Student: The target is ferrous iron transport protein A from Actinomycetota: MHDAEKHGFDPHACETCSLACARKGDHLEIVSVDDGHARIQALRFGMAEGACVECITRIPAGPIVLMSGRQEIAVGRSLADRIQVRRTARR

The starting antibody Fv, numbered sequentially along each chain, is: VH: EVQLVESGGGVVQPGRSLRLSCAASGFTFDLYAMHWVRQAPGKGLEWVAVIGFVGIMKYYADSVKGRFTISRDNSKSTLYLQMNNLRAEDTAVYYCARMILPVLTDDGVRNPYVDYWGQGTLVTVSS VL: QSVLTQPPSVSAAPGQKVTISCSGSSSIIRGNYISWYQQLPGTAPKLLIYDDSKRPSGIPDRFSGSKSGTSATLGITGLQTGDEADYYCGTFDKSSGSLVFGGGTKLTVL

A model of the two together, with the target as the first chain:
């Protein structure tokens, strides 16, 4: 149902995806946080909709670690699946 | 069982350099941000520098910026502070401190805080 | 001229209660989470309270923390002579990426 796959040759197209799929070094924009309780806490860590973060690393079988402003934040895999992001070119 | 052991302190003349080390054991070192905090004799705690758990994020107090460099070697579980162009006002006990990373999960939030301190190493800068 | 302000000293007799205040700007106090540290004479600081009010394992419940408005408070009940120490409030300030400490409070137990 996603027609972007028909062309297959632009793997970097700016589509929204789950934070759980972020790779080390990705610069990301938060599109939405699909959990109302977690949204409030995400705001406190600078992860509001429109905020820019960087994926620092992915801990194997563990959390996704982001840089948000001047702090490193670990996001659990399950919650990361419910946070929508898009890759940006910003640094 | 968590241990942080600072070393490398001593007496030096102004303008000289020292390198401090902090040997960590009893925990997974590369999952924590680390700080240096100093305390001049009879004074309070003063933050010096922070390094992120992979060694990319680094910030410094204005009083040491350009003279001090924080680094870490995760394969040796060791934190470092290179101190150049030392001044009398750098005289202090230097502590390394482990910081809990913030965690955001379905089940809740863990906020950042320093939970363990080393014993400190004394640096004296005098003529 | 600490960003977080503490009284320089407090005192009370054994068995009594004291409180130690820590005040600062809204951005520091409400924007972050306050920790408290005990520094016994000649020793390194030790964590007493984190997340404004939580106690790590091994800290007795006569130590308590709270936060209201632009002020945080450490409470100590049932004072013992072994509580005589310097006490610091502190926080990781996410906006600056640094630790910020109060100037410290010397507790004397008479």
């Amino acid at each position: 149902m996603h027609d972007a796959e028909k062309h297959g040759f632009d793997p970097h197209a700016c589509e929204t995806c789950s934070l759980a799929c972020a790779r080390k070094g990705d610069h990301l924009e938060i599109v939405s946080v699909d959990d109302g309780h977690a949204r409030i806490q995400a705001l406190r860590f600078g992860m509001a909709e429109g905020a820019c973060v960087e994926c620092i690393t992915r801990i194997p079988a563990g959390p996704i670690v982001l840089m948000s402003g001047r702090q490193e934040i670990a996001v659990g895999r399950s919650l990361a699946d419910r946070i929508q992001v898009r890759r940006t070119a910003r640094r | 069982e968590v241990q942080l052991v600072e070393s490398g302190g001593g007496v030096v003349q102004p303008g000289r350099s020292l390198r401090l080390s902090c040997a960590a054991s009893g925990f997974t070192f590369d999952l924590y941000a680390m700080h240096w905090v100093r305390q001049a004799p009879g004074k309070g705690l003063e933050w010096v520098a922070v390094i992120g758990f992979v060694g990319i994020m680094k910030y410094y107090a204005d009083s040491v910026k350009g003279r001090f460099t924080i680094s870490r070697d995760n394969s040796k579980s060791t934190l470092y502070l290179q101190m150049n162009n030392l001044r009398a006002e750098d005289t202090a006990v230097y502590y390394c401190a482990r910081m809990i990373l913030p965690v955001l999960t379905d089940d809740g939030v863990r906020n950042p805080y320093v939970d363990y301190w080393g014993q400190g190493t004394l640096v004296t800068v005098s003529s | 001229q600490s960003v977080l302000t503490q009284p320089p000293s407090v005192s009370a007799a054994p068995g009594q209660k004291v409180t130690i205040s820590c005040s600062g700007s809204s951005s520091i106090i409400r924007g972050n989470y306050i920790s408290w540290y005990q520094q016994l004479p000649g020793t390194a600081p030790k964590l007493l309270i984190y997340d404004d009010s939580k106690r790590p394992s091994g800290i007795p419940d006569r130590f308590s923390g709270s936060k209201s408005g632009t002020s945080a408070t450490l409470g100590i009940t049932g004072l013992q002579t072994g509580d005589e120490a310097d006490y610091y409030c502190g926080t990781f300030d996410k906006s600056s990426g640094s630790l910020v400490f109060g100037g410290g409070t010397k507790l004397t137990v008479l």

Where do they meet?

Tutor: The site includes the target's helical Gln41, Ala42, Phe45 and Leu79, strand residues Ile56, Val65 and Gln71 through Ala74, and loop residue Arg70. All structures and binding changes here come from computation, not measurement. Each mutant is compared with the template, the best design so far.

Student: Heavy-chain Leu104, in CDR-H3, rests against target Gln41, Ala42 and Leu79. Is the Leu104→Ser mutant predicted to bind less well than the template?

Tutor: Yes, much weaker binding is predicted. Serine keeps the backbone hydrogen bonds to target Ala74 and Gly76 but trades those neighbors for Phe45. It is probably too small and polar for this largely hydrophobic pocket.

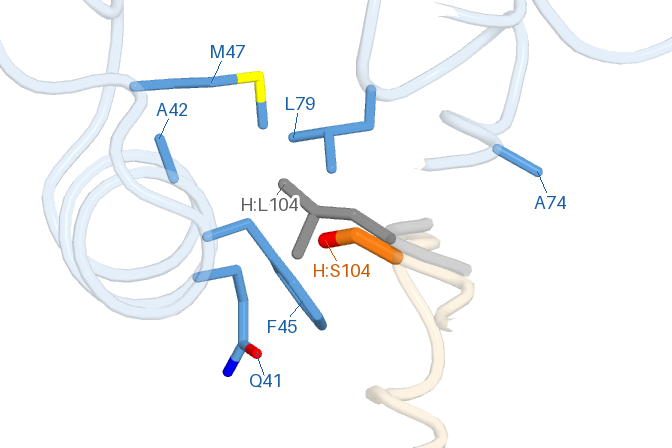
Heavy-chain Leu104→Ser, old side chain gray and new orange, with target residues including Gln41, Ala42 and Leu79 in blue. Throughout, dashed lines are the polar contacts of just the one model drawn; the discussion ignores those that don't recur across predictions.

Student: Heavy-chain Ala33 has no steady contact, and Val54 touches target Ile56. Does Ala33→Val + Val54→Leu raise, lower or preserve predicted binding?

Tutor: It raises it, and this becomes the template. Leu54 reaches target Thr57 as well as Ile56, while Val33 grazes Glu72. Extra nonpolar coverage may help, though neither mutation is tested alone.

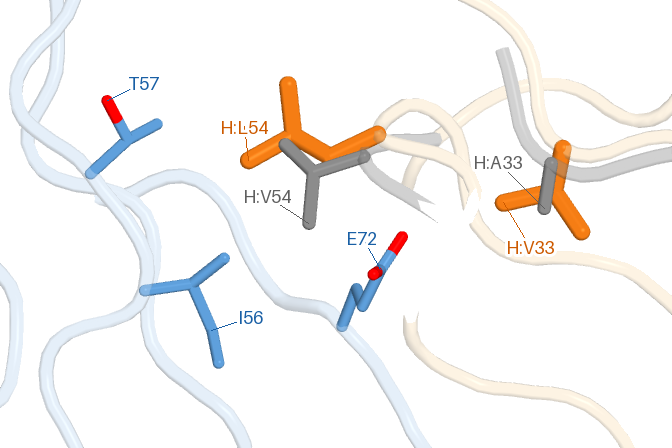
Heavy-chain Ala33→Val + Val54→Leu with target Ile56, Thr57 and Glu72.

Student: Heavy-chain Leu104 occupies its pocket, and light-chain Tyr33 hydrogen-bonds to target Arg44. What is the expected outcome of Leu104→Tyr + Tyr33→Glu?

Tutor: Greatly diminished binding is expected. Tyr104 lies against target Phe45 and Ile73 instead of leucine's partners, and Glu33 makes no steady contact despite a charge complementary to Arg44. Either loss could be responsible.

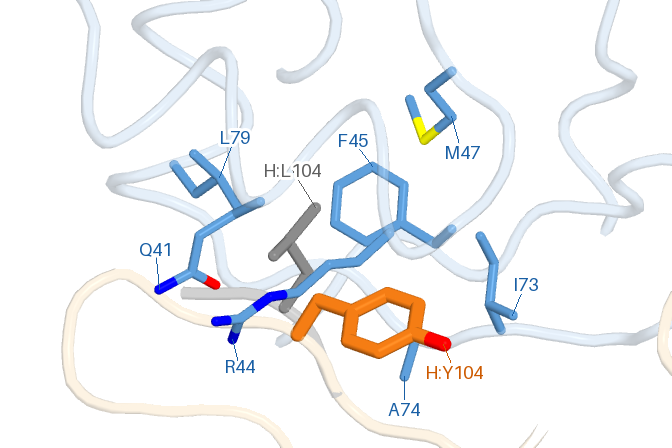
Heavy-chain Leu104→Tyr with target Gln41, Phe45, Ile73 and Leu79.

Student: Heavy-chain Tyr59 lies against target Arg70, which light-chain Gly97 just brushes. True or false: Tyr59→Leu + Gly97→Ser would outperform the template.

Tutor: False, it is predicted to underperform badly. The complex has no reliable modelled arrangement, so new contacts are unknown. Losing an aromatic ring beside arginine may matter, but so may replacing a flexible glycine.

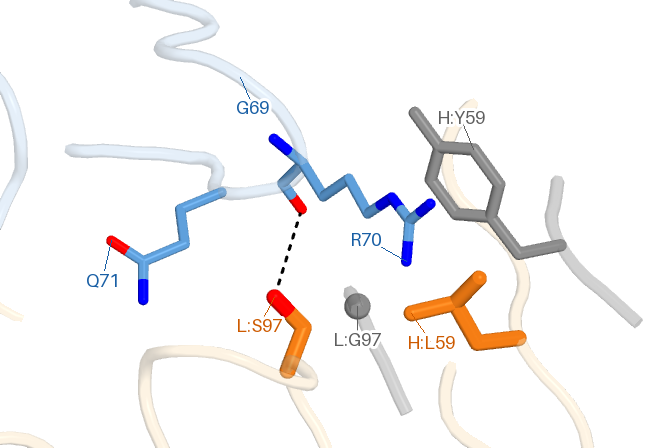
Heavy-chain Tyr59→Leu + light-chain Gly97→Ser with target Gly69, Arg70 and Gln71.

Student: Neither heavy-chain Asp30 nor light-chain Pro56 steadily touches the target. Should I expect Asp30→Ser + Pro56→Ala to change binding?

Tutor: Expect it to stay about the same. The replacements make no steady contact either, which probably explains it. The template stands.

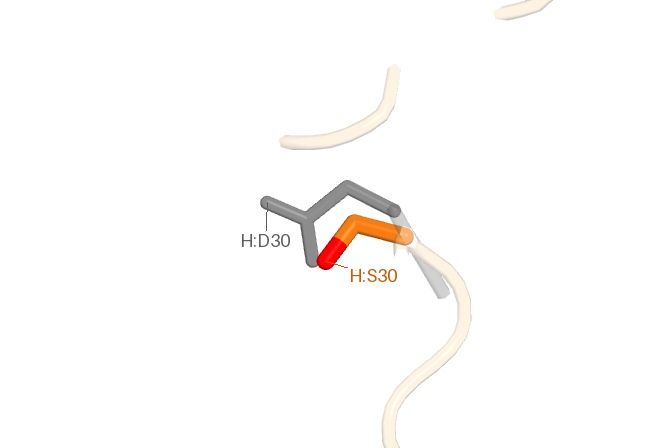
Heavy-chain Asp30→Ser, with no target residue close enough to draw.

Student: Heavy-chain Tyr59 meets target Arg70, while heavy-chain Pro102 touches target Phe45, Gln71 and Ile73 and makes a backbone hydrogen bond with Ala74. Does Tyr59→Asn + Pro102→Arg reduce predicted affinity?

Tutor: Yes, sharply, and no trustworthy placement emerges. A long, charged arginine may suit that hydrophobic patch poorly, but the tyrosine ring is gone too, so the cause is unresolved.

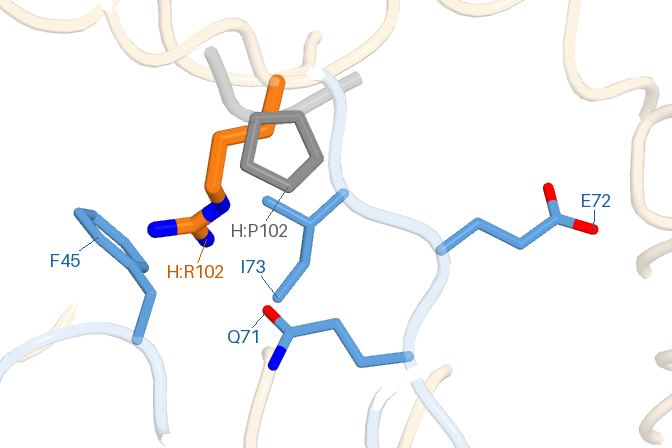
Heavy-chain Pro102→Arg with target Phe45, Gln71, Glu72 and Ile73.

Student: Heavy-chain Leu101 sits against target Glu72. Would Leu101→Glu be expected to bind less well?

Tutor: Yes, far less well, with the predicted docking now uncertain. Replacing a nonpolar contact with a negative charge beside another carboxylate plausibly brings repulsion and a cost for shedding water.

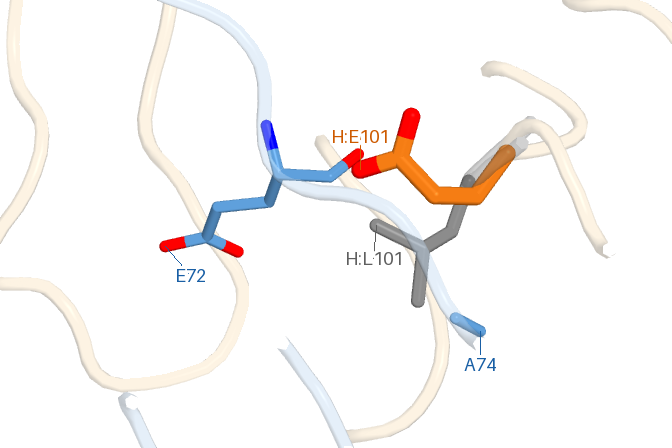
Heavy-chain Leu101→Glu with target Glu72 and Ala74.

Student: Light-chain Arg30 has no lasting target contact. Does Arg30→Glu raise, lower or preserve predicted binding?

Tutor: It roughly preserves it, and the template stays. Glutamate finds no partner either, so the charge reversal is probably too remote to matter.

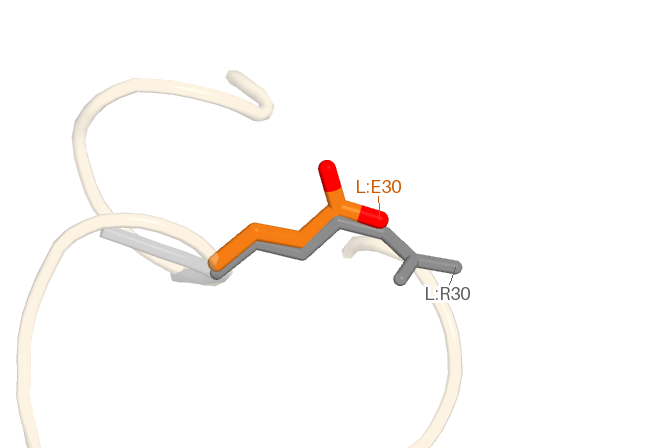
Light-chain Arg30→Glu, with no target residue within drawing range.

Student: Heavy-chain Pro102 touches target Phe45, Gln71 and Ile73, and heavy-chain Val109 touches target Gln41 and Phe45. What is the expected outcome of Pro102→Ala + Val109→Ala?

Tutor: Improved binding is predicted, making this the template. Both alanines keep those contacts, and the Ala74 backbone bond survives. Light-chain Lys94 gains a backbone hydrogen bond with target Arg70 and touches Gln71, although heavy-chain Asp106 loses packing against target Arg82. Smaller side chains may let CDR-H3 settle better, but the credit belongs to the pair.

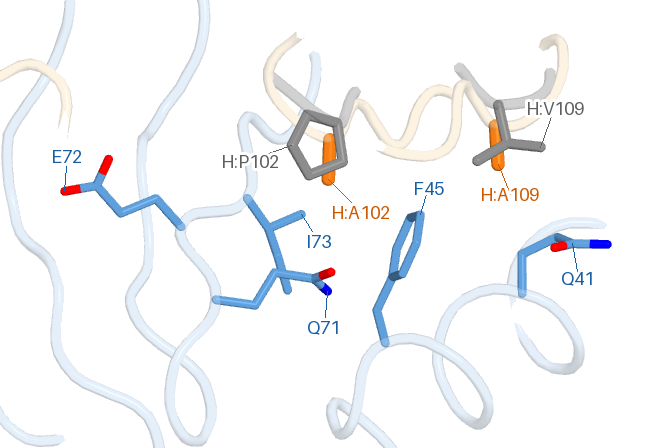
Heavy-chain Pro102→Ala + Val109→Ala with target Gln41, Phe45 and Ile73.

Student: Heavy-chain Tyr59 still rests on target Arg70. True or false: Tyr59→Asp would outperform the template.

Tutor: False, predicted binding falls steeply, even though aspartate forms a salt bridge with Arg70. Light-chain Lys94 loses its bond to that arginine, and heavy-chain Met57 leaves target Glu72. This single mutation suggests that a broad ring against arginine is worth more here than an opposite charge.

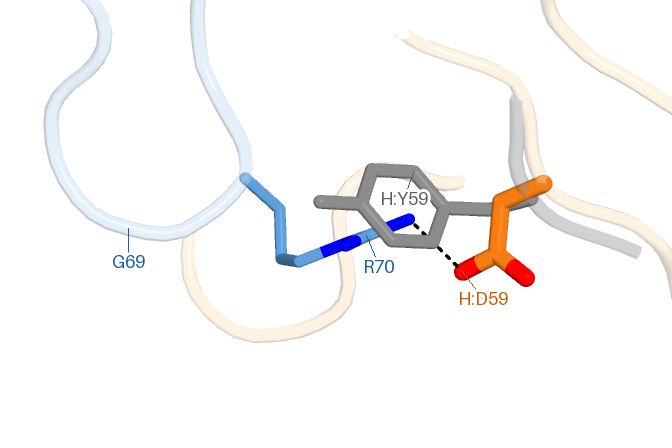
Heavy-chain Tyr59→Asp with target Gly69 and Arg70.

Student: Heavy-chain Phe53 contacts target Val65 and Glu72, and its backbone hydrogen-bonds to Glu72. Should I expect Phe53→Ile to change binding?

Tutor: Expect a change for the better, so it joins the template. Isoleucine keeps the hydrogen bond and nestles against target Ile56 and Val65, while heavy-chain Met57 gains target Arg70 and Gln71. Some contacts disappear, including light-chain Lys94's recent gains. The branched side chain probably fits this aliphatic patch better than a flat ring.

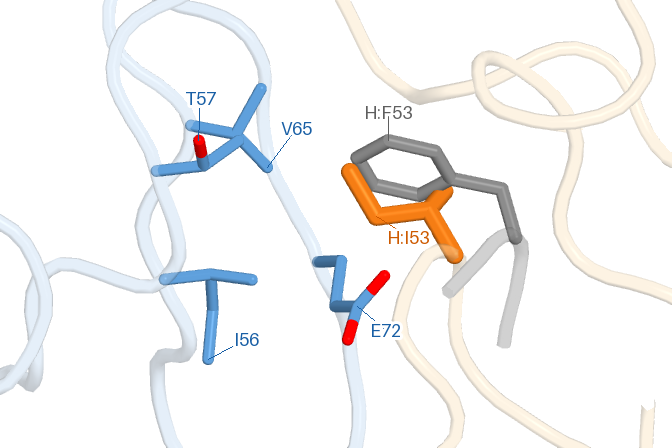
Heavy-chain Phe53→Ile with target Ile56, Thr57, Val65 and Glu72.

Student: Heavy-chain Ile53 touches target Ile56 and Val65, and heavy-chain Leu104 now contacts target Gln41, Ala42, Phe45, Met47 and Leu79. Does Ile53→Val + Leu104→Phe reduce predicted affinity?

Tutor: Yes, it reduces it. Val53 keeps its backbone bond but loses both hydrophobic partners. Phe104 retains leucine's contacts and adds target Ala38, while heavy-chain Asp106 comes near the like-charged target Asp35. Valine may be too short, but phenylalanine could also contribute.

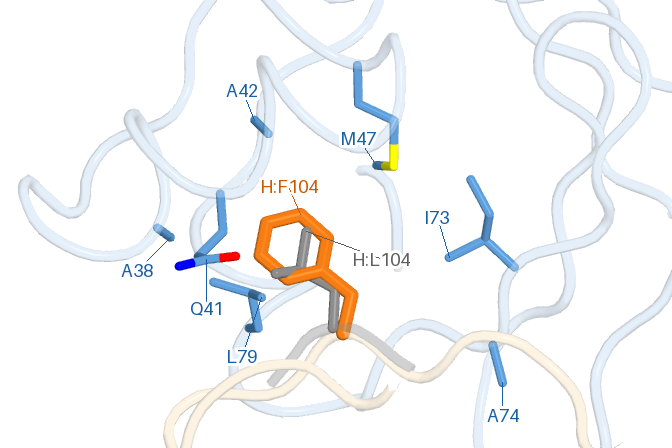
Heavy-chain Leu104→Phe with target Ala38, Gln41, Ala42, Met47 and Leu79.

Student: Heavy-chain Leu31 leans on target Ile59. Is the Leu31→Gly mutant predicted to bind less well?

Tutor: No, comparable binding is expected, and the template stays. Glycine gives up that contact, while heavy-chain Leu101 picks up target Val65. The lost contact may be minor, or the new one may compensate.

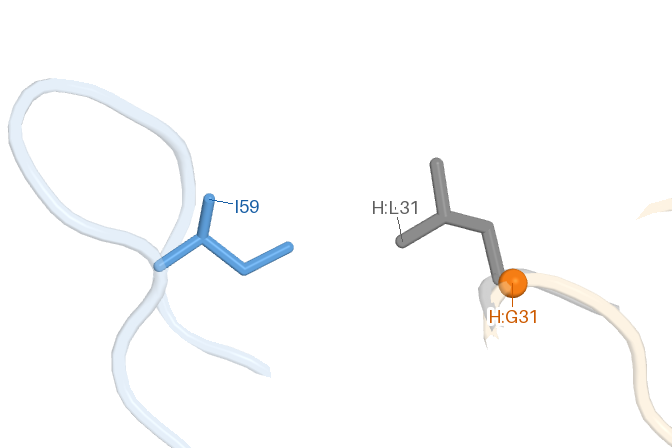
Heavy-chain Leu31→Gly with target Ile59.

Student: Heavy-chain Val103 only skims target Phe45 and Ala74. Does Val103→Tyr raise, lower or preserve predicted binding?

Tutor: It roughly preserves it, so the mutation is not adopted. Tyrosine reaches target Pro63 and Ala74, and heavy-chain Asp106 gains contacts with target Ser78 and Leu79. These additions do not explain the tie.

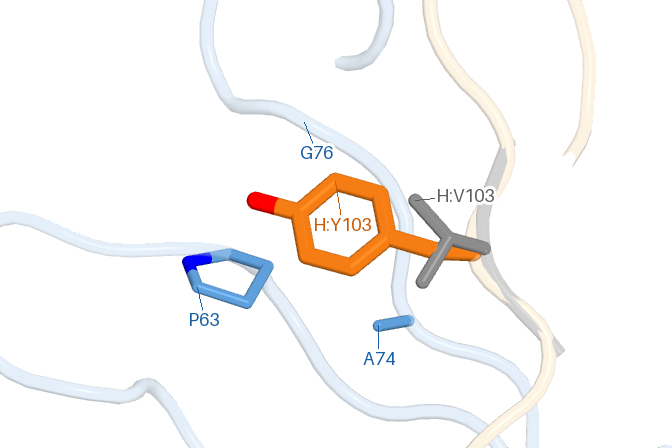
Heavy-chain Val103→Tyr with target Pro63, Ala74 and Gly76.

Student: Heavy-chain Tyr59 lies on target Arg70, and heavy-chain Ala102 on target Phe45 and Ile73. What is the expected outcome of Tyr59→Gln + Ala102→Tyr?

Tutor: Predicted binding is much diminished. Tyr102 keeps alanine's contacts, but Gln59 hardly reaches Arg70. Heavy-chain Met57 loses target Arg70 and Gln71, and heavy-chain Leu54 loses target Thr57. That fits a need for the ring at 59, although extra bulk at 102 may hurt too.

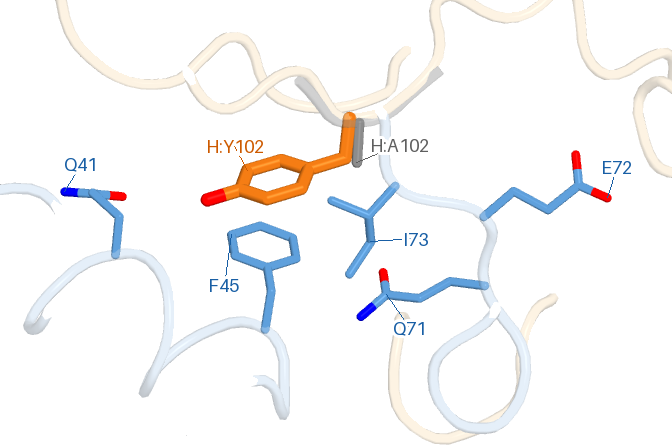
Heavy-chain Ala102→Tyr with target Gln41, Phe45 and Ile73.

Student: Which design is best overall?

Tutor: The one carrying heavy-chain Ala33→Val + Phe53→Ile + Val54→Leu + Pro102→Ala + Val109→Ala. It has a confidently modelled interface and is predicted to bind far better than the start: VH: EVQLVESGGGVVQPGRSLRLSCAASGFTFDLYVMHWVRQAPGKGLEWVAVIGILGIMKYYADSVKGRFTISRDNSKSTLYLQMNNLRAEDTAVYYCARMILAVLTDDGARNPYVDYWGQGTLVTVSS VL: QSVLTQPPSVSAAPGQKVTISCSGSSSIIRGNYISWYQQLPGTAPKLLIYDDSKRPSGIPDRFSGSKSGTSATLGITGLQTGDEADYYCGTFDKSSGSLVFGGGTKLTVL

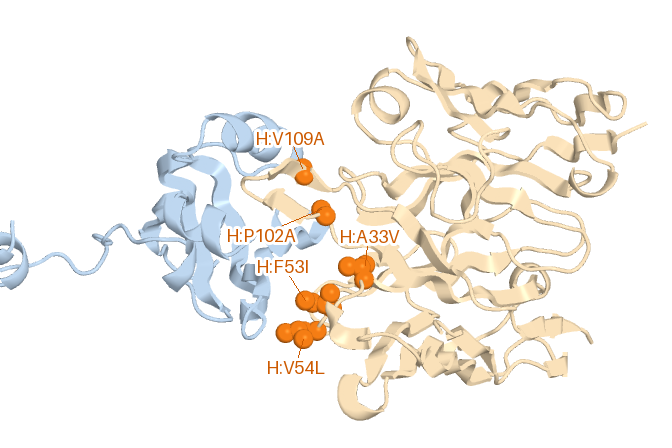
The final complex, target pale blue and binder pale orange, with side chains that differ from the start as orange spheres.

Student: What does this target want from a binder?

Tutor: The predictions favor well-fitted nonpolar side chains around a backbone-bonded CDR-H3. On the heavy chain, they favor Leu104 in the pocket of target Ala42, Phe45, Met47 and Leu79, Leu101 against target Glu72, and aromatic Tyr59 against target Arg70. They also favor Ile53 on target Ile56 and Val65, Leu54 together with Val33, and the paired alanines at 102 and 109 beside target Phe45. Backbone hydrogen bonds to target Ala74 and Gly76 persist, but do not suffice alone.

The predictions argue against a small polar residue at heavy-chain 104, an acid at 101, or giving up the ring at 59, even for a salt bridge. Larger residues at 102 and 104 are suspect, though they appear only alongside other mutations. Heavy-chain 30, 31 and 103 and light-chain 30 and 56 tolerate the substitutions tried, without predicted gain.